# Tuning an antibody against an XRE-family regulator

The target is a transcriptional regulator from Amycolatopsis with an XRE-family helix-turn-helix domain: MHEATPELGAALRAARKNAHWGVRELARRVGVHPAVISSWELGHRTPKPLDVAGILGALGVVGEQRQWILRMALTADLDRSLPGG

The starting binder is an antibody Fv with heavy and light chains: VH: DVQLQESGPSLVKPSQTLSLTCSVTGDSVSRGQWSWIRKFPGNRLEYMGYVDFLGITFYNPSLKSRISITRDTSKNQYYLDLNSVTTEDTATYYCANGSLSYWGQGTLVTVSA VL: DIVLTQSPATLSVTPGNSVSLSCRASQSVGGYLHWYQQKSHESPRLLIKYADLRESGIPSRFRGRGRGTRFRLSINSVETEDFGMYFCQQRMNYSQTFGGGTKLEIK

Computed backbone of the complex, before any changes:
């Protein structure tokens, strides 16, 4: 049921590594503390879809991969709002 | 625990439509993505497509618009329809969640006159 | 479209030895490469996601690495339950293409 948040985090980590960016550089570009990036990537927190869009924009993620990750973000956000969670 | 189970006919005649059902327990088909995959004789896997929580579908271009994936959230099921089948569509068909972390047990469908 | 080529097609190994399986993509898939195991009469089992992240419950002897077009799955100290088929899959685009598989068999 809650697999969407860890899966989103793993996809974001992969996108950052594809861009050859470290956590600190991404955090600086999106305006958050590095611990927040790490928390999102590890699935400890669920980023909002707008946060994900900002990350993907900073990393230059476009096309089908961008759409796929944004849909993961929407799924994870919906799972947060469901009963029992 | 998430569980998926395929059901449907094991034999389909050429030119007919192959129709399969995936029954899901432990999760809701109203969330995430829900996939169909098939394995041909000779161990080749083909990703067929998915339907997501917005009702948006992706279909593998190799299926040339013969494929339709739909869902019924009230029954917690989703479906595969493959039109105009030939013997080349003989395969074991699997349903799976979007991350492919949970798979059904698979159902062999033979297309034969 | 993205083609994944797995080599070798068959790999024979004595239990206790280690192996490395190869997957090469026809174009970059970044880190969006996943590995599955399928034993006889079973459904595929997700082993490694995003090139190097083990799925929950997968033994640490399975390790993935790679990025771009070249990927490897290592199995340290192969156990008898490890024999079967291994598939890579790209999820860089919606086609989600699978490789042709490597059969791991007892030597």
């Amino acid at each position: 049921m809650h697999e969407a948040t860890p899966e989103l985090g793993a996809a974001l980590r992969a996108a950052r590594k594809n861009a050859h960016w470290g956590v600190r550089e991404l955090a600086r570009r999106v305006g958050v503390h590095p611990a927040v990036i790490s928390s999102w990537e590890l699935g400890h927190r669920t980023p909002k879809p707008l946060d994900v869009a900002g990350i993907l924009g900073a990393l230059g993620v476009v096309g089908e991969q961008r759409q796929w990750i944004l849909r993961m973000a929407l799924t994870a956000d919906l799972d947060r709002s469901l009963p029992g969670g | 625990d998430v569980q998926l189970q395929e059901s449907g006919p094991s034999l389909v005649k050429p030119s007919q439509t192959l129709s399969l059902t995936c029954s899901v327990t432990g999760d809701s088909v109203s969330r995430g993505q829900w996939s169909w995959i098939r394995k041909f004789p000779g161990n080749r896997l083909e990703y067929m497509g998915y339907v997501d929580f917005l009702g948006i579908t992706f279909y593998n271009p190799s299926l040339k618009s013969r494929i339709s994936i739909t869902r019924d959230t009230s029954k917690n099921q989703y479906y595969l329809d493959l039109n105009s089948v030939t013997t080349e569509d003989t395969a074991t068909y699997y349903c799976a969640n979007g991350s492919l972390s949970y798979w059904g047990q698979g159902t062999l469908v033979t297309v034969s006159a | 479209d993205i083609v994944l080529t797995q080599s070798p097609a068959t790999l024979s190994v004595t239990p206790g030895n280690s192996v490395s399986l190869s997957c090469r993509a026809s174009q970059s898939v970044g880190g969006y490469l996943h590995w599955y195991q399928q034993k006889s009469h079973e459904s595929p089992r997700l082993l490694i996601k995003y090139a190097d992240l083990r799925e929950s419950g997968i033994p640490s002897r399975f390790r993935g690495r790679g990025r771009g077009t070249r990927f490897r799955l290592s199995i340290n100290s192969v156990e008898t339950e490890d024999f079967g088929m291994y598939f890579c899959q790209q999820r860089m685009n919606y086609s989600q293409t699978f490789g042709g598989g490597t059969k791991l068999e007892i030597k």

The site is mostly helical. One stretch of the target offers a small-residue patch of Ala10, Ala11 and Ala14, with Glu7, Arg13, Lys17 and Asn18 nearby. Another runs from Glu64 through Trp68 and Arg71 to Asp79. Every structure and binding outcome here is a computational prediction rather than a measurement.

Binder residues are labelled heavy or light, and numbering is sequential along each chain. Each design is made from the best one so far, called the parent, and compared with it.

## 1. Light G31T and Y32V

Light Gly31 hydrogen-bonds through its backbone to target Asn18. Light Tyr32 rests against target Ala14 and Gln65 and bonds to the backbone of Ala15. If the parent acquires light G31T and Y32V, which way does binding move?

Result: Sharply downward, by prediction. The model finds no reliable pose. Losing the tyrosine is a plausible cause, but this design cannot separate the two substitutions.

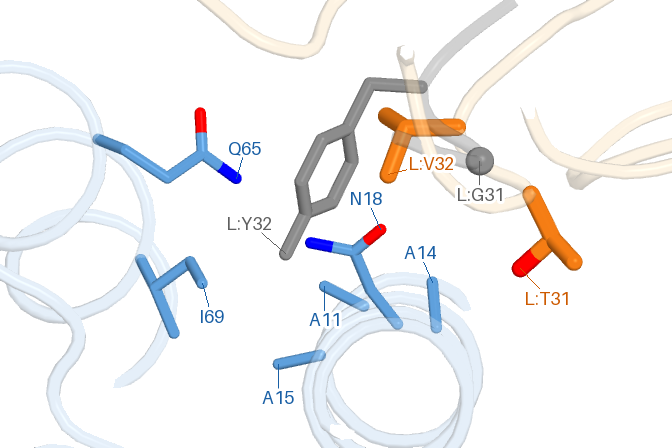
Light Y32V and G31T, with old side chains gray, new ones orange, and target residues including Ala14, Asn18 and Gln65 blue. Dashes in these pictures mark polar contacts in a single prediction; the description keeps to bonds found in a majority of the models.

## 2. Light Y32K

Light Y32K alone replaces the ring that lies against target Ala14 and Gln65 with a flexible, charged chain. What consequence does it have for binding?

Result: Predicted binding becomes much weaker, again without a trustworthy pose. This points to light Tyr32 itself, whose broad ring and hydroxyl probably fit here in a way lysine cannot.

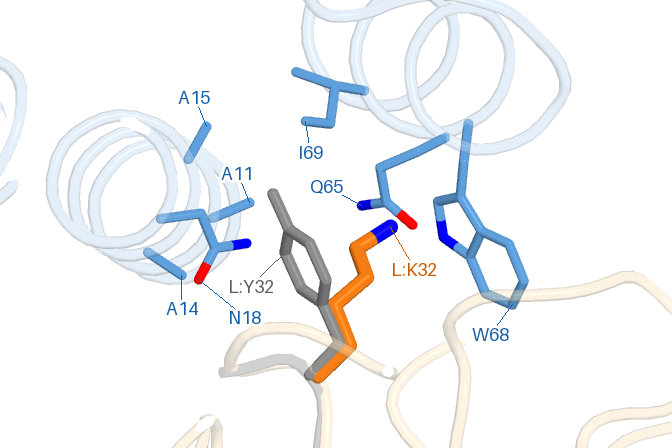
Light Y32K laid onto the parent's pose, with target Ala14, Ala15 and Gln65.

## 3. Heavy N97Y and light Y94I

Heavy Asn97 hydrogen-bonds to target Glu3, while light Tyr94 packs against target Glu64 and Trp68. What would you anticipate from heavy N97Y with light Y94I?

Result: A decline in modelled binding. Heavy Tyr97 touches target Glu3 without the hydrogen bond. Light Ile94 keeps its predecessor's contacts, but light Arg91 leaves target Trp68. Either loss may outweigh the contacts gained elsewhere.

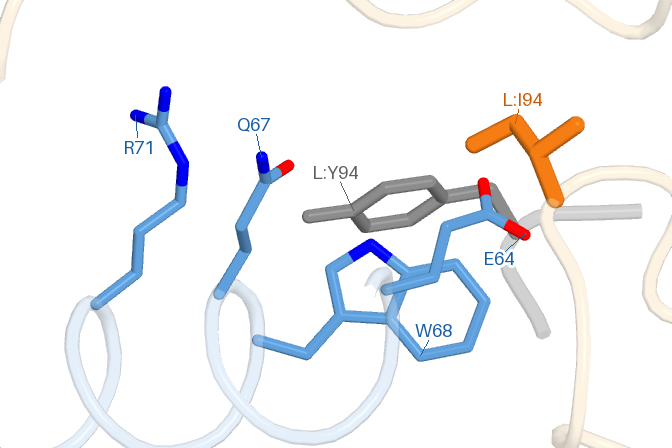
Light Y94I with target Glu64, Gln67, Trp68 and Arg71.

## 4. Heavy G32D and D52L

Heavy Gly32 only grazes target Thr75, and heavy Asp52 forms a salt bridge with target Arg71. Do heavy G32D and D52L make a weaker binder?

Result: Yes, a far weaker one is predicted, and it cannot be placed with confidence. Leucine cannot form the salt bridge, and the new aspartate may be repelled by nearby target acids such as Glu3. Either could be responsible.

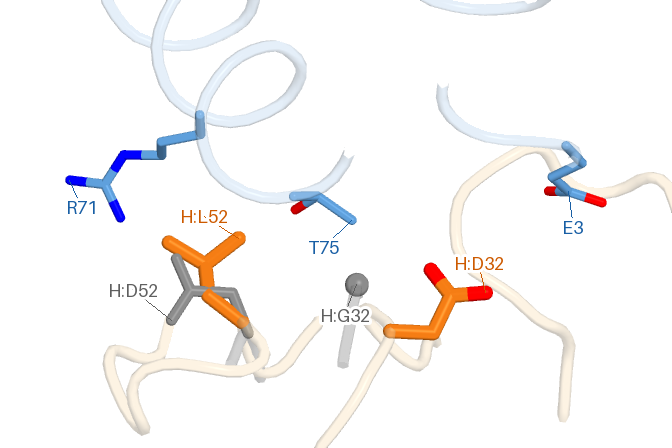
Heavy D52L and G32D laid onto the parent's pose, with target Glu3, Arg71 and Thr75.

## 5. Light G31L

Light Gly31 has no side chain to add to its backbone bond with target Asn18. If it becomes leucine through G31L, where does binding go?

Result: Upward, in the prediction, and this design becomes the parent. Light Leu31 keeps the backbone bond and settles against target Lys17 and Asn18. Elsewhere, light Leu53 reaches target Ala10, and heavy Ser101 loses its bond to target Glu3. The gain likely comes from added packing, since even a lysine offers a nonpolar stalk to lean on.

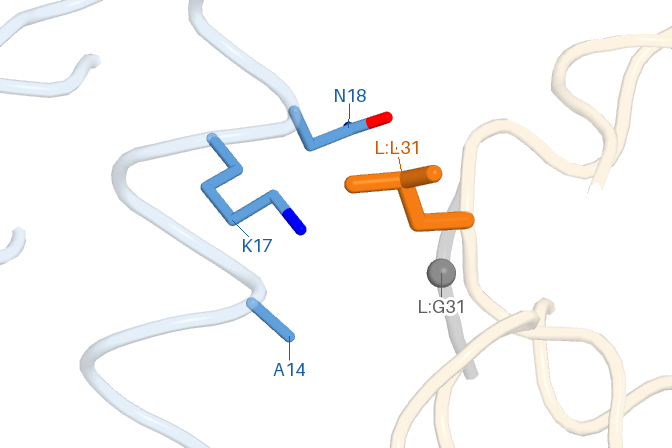
Light G31L with target Ala14, Lys17 and Asn18.

## 6. Heavy Y50H and D52T

Heavy Tyr50 brushes target Trp68 and Arg71, and heavy Asp52 pairs with that arginine's charge. What do heavy Y50H and D52T do to binding?

Result: Computed binding becomes weaker. Heavy His50 packs against target Trp68 and heavy Thr52 against target Arg71, but the salt bridge is gone. Light Arg91 and Gln96 also lose hold of the tryptophan. The new packing seems a poor exchange for these interactions.

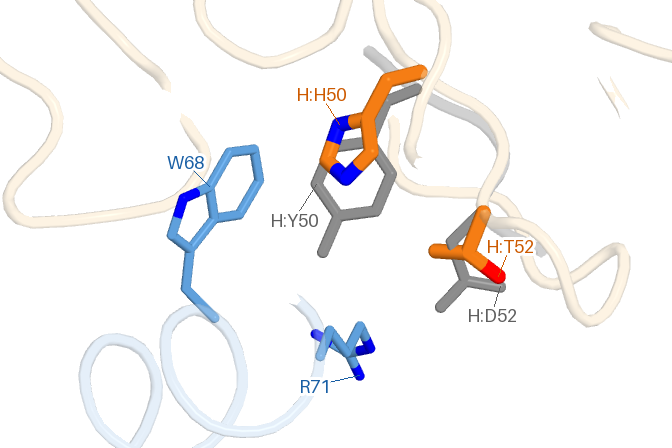
Heavy Y50H and D52T with target Trp68 and Arg71.

## 7. Heavy R31Y and F53H

Heavy Arg31 makes a salt bridge with target Asp79, and heavy Phe53 lies against target Arg71 and Leu74. If you tried heavy R31Y and F53H, what would you expect?

Result: A predicted decline. Heavy Tyr31 meets target Leu78, but the charge pair disappears and heavy His53 only skims the helix. Both the lost bridge and the smaller, more polar ring may contribute.

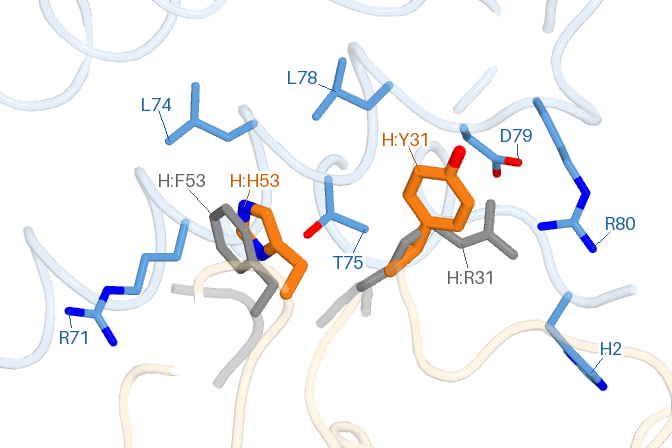
Heavy R31Y and F53H with target Arg71, Leu74, Leu78 and Asp79.

## 8. Light Y50R

Light Tyr50 covers target Ala10, Ala11 and Ala14. Does light Y50R weaken the binder?

Result: Yes, greatly, according to the model, which settles on no dependable pose. Alanines leave a shallow nonpolar surface that probably suits a flat ring. Arginine would also bring positive charge near target Arg13 and Lys17.

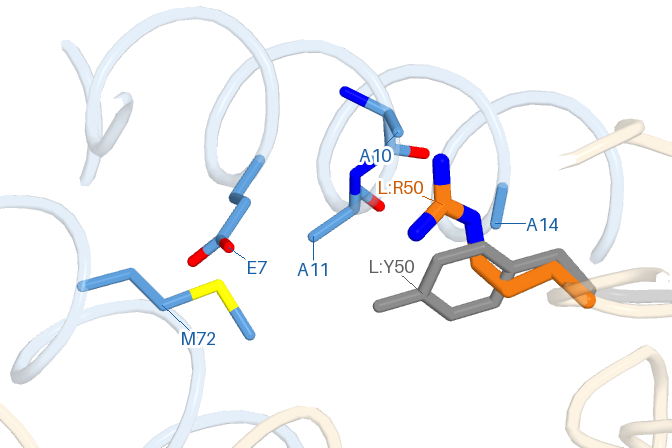
Light Y50R laid onto the parent's pose, with target Ala10, Ala11 and Ala14.

## 9. Light L31S

Light Leu31 leans on target Lys17 and Asn18 and bonds to the latter through its backbone. In which direction would light L31S move binding?

Result: Downward, the model suggests. Light Ser31 hydrogen-bonds to the backbone of target Ala14 but gives up the leucine's contacts. Nonpolar bulk appears to be worth more here than that new bond.

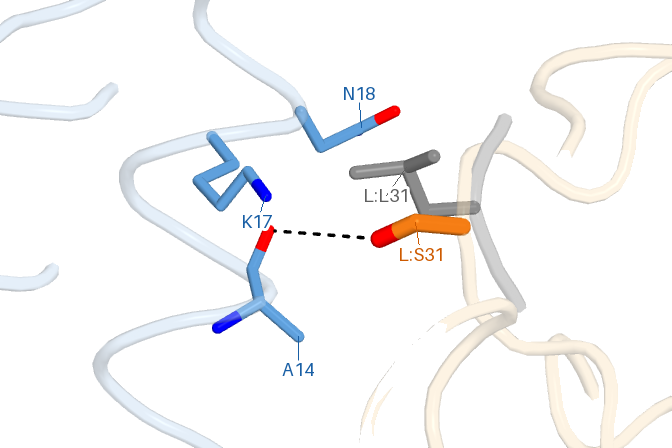
Light L31S with target Ala14, Lys17 and Asn18.

## 10. Heavy I56Q and light G30P

Heavy Ile56 packs against target Arg71, and light Gly30 sits at the edge of target Asn18. What follows from heavy I56Q with light G30P?

Result: Predicted binding becomes much weaker. Heavy Gln56 hydrogen-bonds to target Arg71 and light Pro30 touches target Asn18. However, light Leu31 and Arg91 lose their backbone bonds to target Asn18 and Gln65, respectively. Proline's rigid backbone may distort its loop, though the glutamine could share the blame.

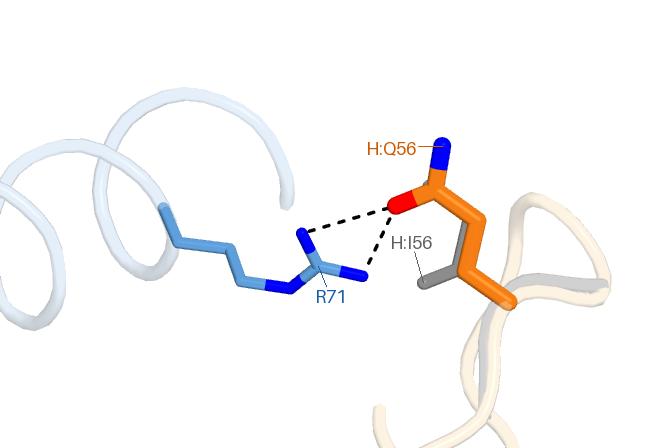
Heavy I56Q beside target Arg71, with the parent laid onto the new pose.

## 11. Heavy F58G and light L31I

Heavy Phe58 has no consistent contact with the target, while light Leu31 rests on target Lys17 and Asn18. What outcome would you anticipate from heavy F58G with light L31I?

Result: A decline in computed binding. Light Ile31 keeps target Asn18 but trades Lys17 for Ala14, and light Tyr94 and Gln96 come away from target Trp68. Isoleucine's branching may fit less well, or the missing phenylalanine may have supported neighbouring loops.

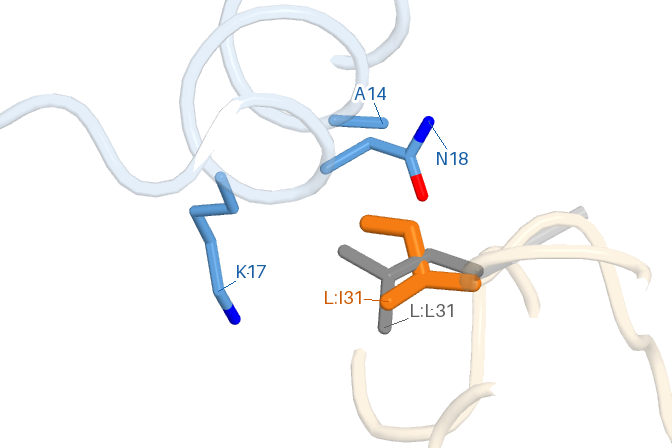
Light L31I with target Ala14, Lys17 and Asn18.

## 12. Heavy S99T and light Y94F

Heavy Ser99 hydrogen-bonds to target Glu7. Light Tyr94 lies against target Glu64 and Trp68 and bonds to Gln67. Do heavy S99T and light Y94F make a weaker binder?

Result: No, a stronger one is predicted, and both substitutions join the parent. Heavy Thr99 packs against target Glu7. Light Phe94 keeps its backbone bond to target Glu64 and now packs against Gln67 too, while heavy Tyr50 gains a bond to target Arg71. Better packing may explain the gain, but neither substitution is tested alone.

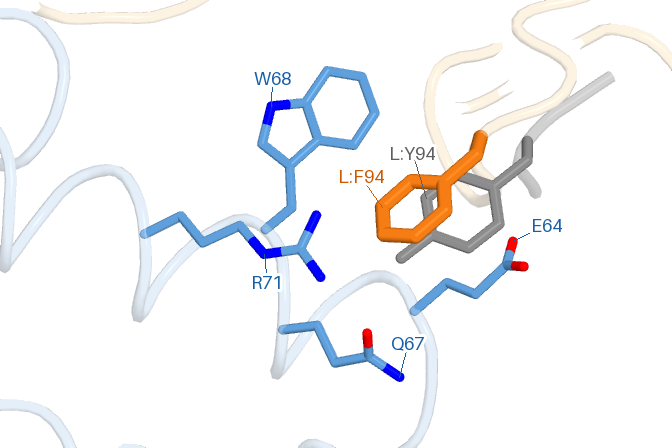
Light Y94F with target Glu64, Gln67, Trp68 and Arg71.

## 13. Light R91K

Light Arg91 lies against target Trp68. If the parent takes on light R91K, which way does binding go?

Result: Predicted binding stays about flat, so the parent keeps its arginine. Light Lys91 still meets the tryptophan, and its backbone bonds to target Gln65. Either long, positive side chain seems able to serve beside the ring.

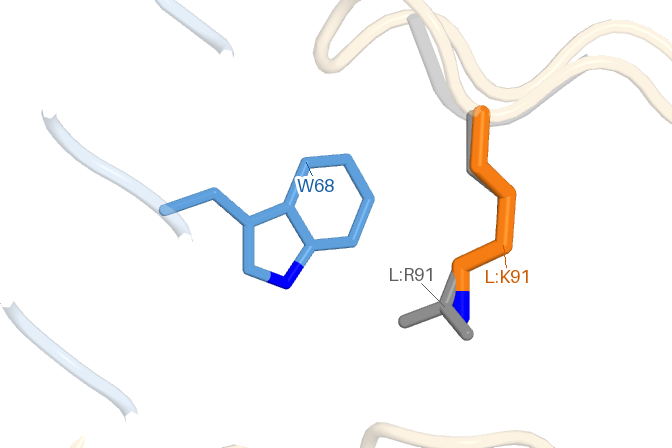
Light R91K with target Trp68.

## 14. Heavy S101V and light G30A

Heavy Ser101 has only glancing contact with target His2, as does light Gly30 with target Asn18. What effect do heavy S101V and light G30A have?

Result: Modelled binding becomes weaker. Heavy Val101 makes no lasting contact, and light Ala30 remains at the fringe of target Asn18. The contacts do not explain the drop.

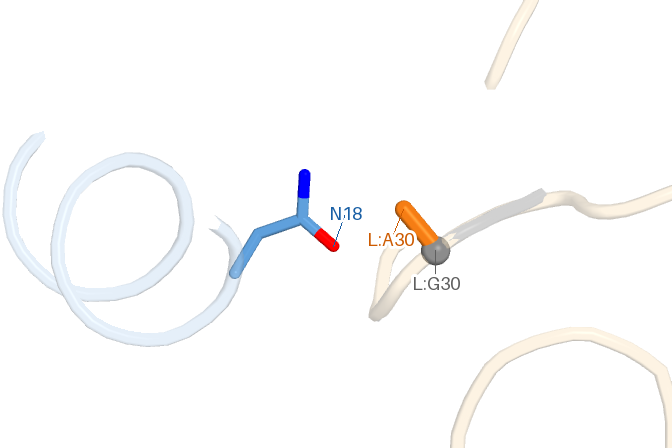
Light G30A with target Asn18.

## 15. Heavy G32R and light N93Y

Heavy Gly32 scarcely reaches target Thr75, and light Asn93 only brushes target Glu64 and Trp68. What would you expect from heavy G32R with light N93Y?

Result: A predicted improvement, and both are kept. Heavy Arg32 forms a salt bridge with target Asp79 and packs against His2, while heavy Arg31 gains a bond to the backbone of target Leu82. Light Tyr93 stays peripheral. The new charge pair is a plausible explanation, though the two substitutions' shares are unknown.

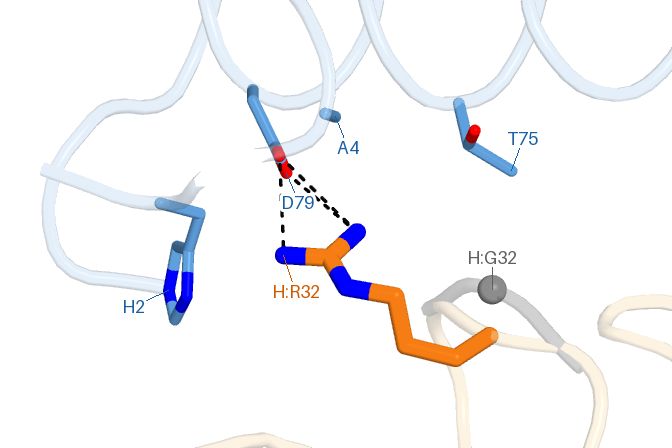
Heavy G32R with target His2, Ala4, Thr75 and Asp79.

## The final design

Design 15 is the best overall, and its predicted binding is far better than the start's. It carries heavy G32R and S99T with light G31L, N93Y and Y94F.

Its sequence is: VH: DVQLQESGPSLVKPSQTLSLTCSVTGDSVSRRQWSWIRKFPGNRLEYMGYVDFLGITFYNPSLKSRISITRDTSKNQYYLDLNSVTTEDTATYYCANGTLSYWGQGTLVTVSA VL: DIVLTQSPATLSVTPGNSVSLSCRASQSVGLYLHWYQQKSHESPRLLIKYADLRESGIPSRFRGRGRGTRFRLSINSVETEDFGMYFCQQRMYFSQTFGGGTKLEIK

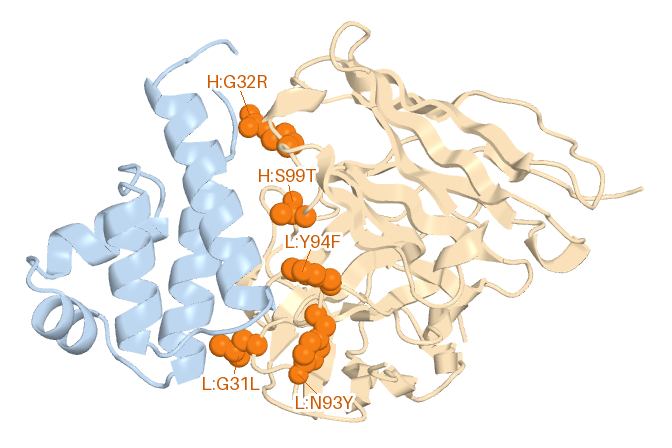
The final complex, with the target pale blue, the binder pale orange, and side chains that differ from the start as orange spheres.

## What this target wants

Around the target's alanine patch, the predictions favor aromatic and nonpolar side chains. Light Tyr50 covers the alanines, light Tyr32 reaches target Gln65, and light Leu31 does better than glycine or serine against target Lys17 and Asn18. Single substitutions support all three choices.

At target Trp68, they favor light Phe94 alongside light Gln96, with either arginine or lysine at light position 91. The best model also matches charges: heavy Asp52 with target Arg71, heavy Arg31 and Arg32 with target Asp79, and light Asp52 with target Arg13 and Lys17. Heavy Phe53 and Thr99 add packing against target Leu74 and Glu7, respectively. The evidence for light Phe94 and these heavy-chain choices comes from paired substitutions, and light Asp52 and Gln96 are never varied.

The predictions argue most clearly against swapping light Tyr32 or Tyr50 for a positive side chain. With less certainty, they also discourage removing the heavy chain's salt bridges, placing an acid at heavy position 32, or replacing light Gly30, even when the design picks up new contacts elsewhere.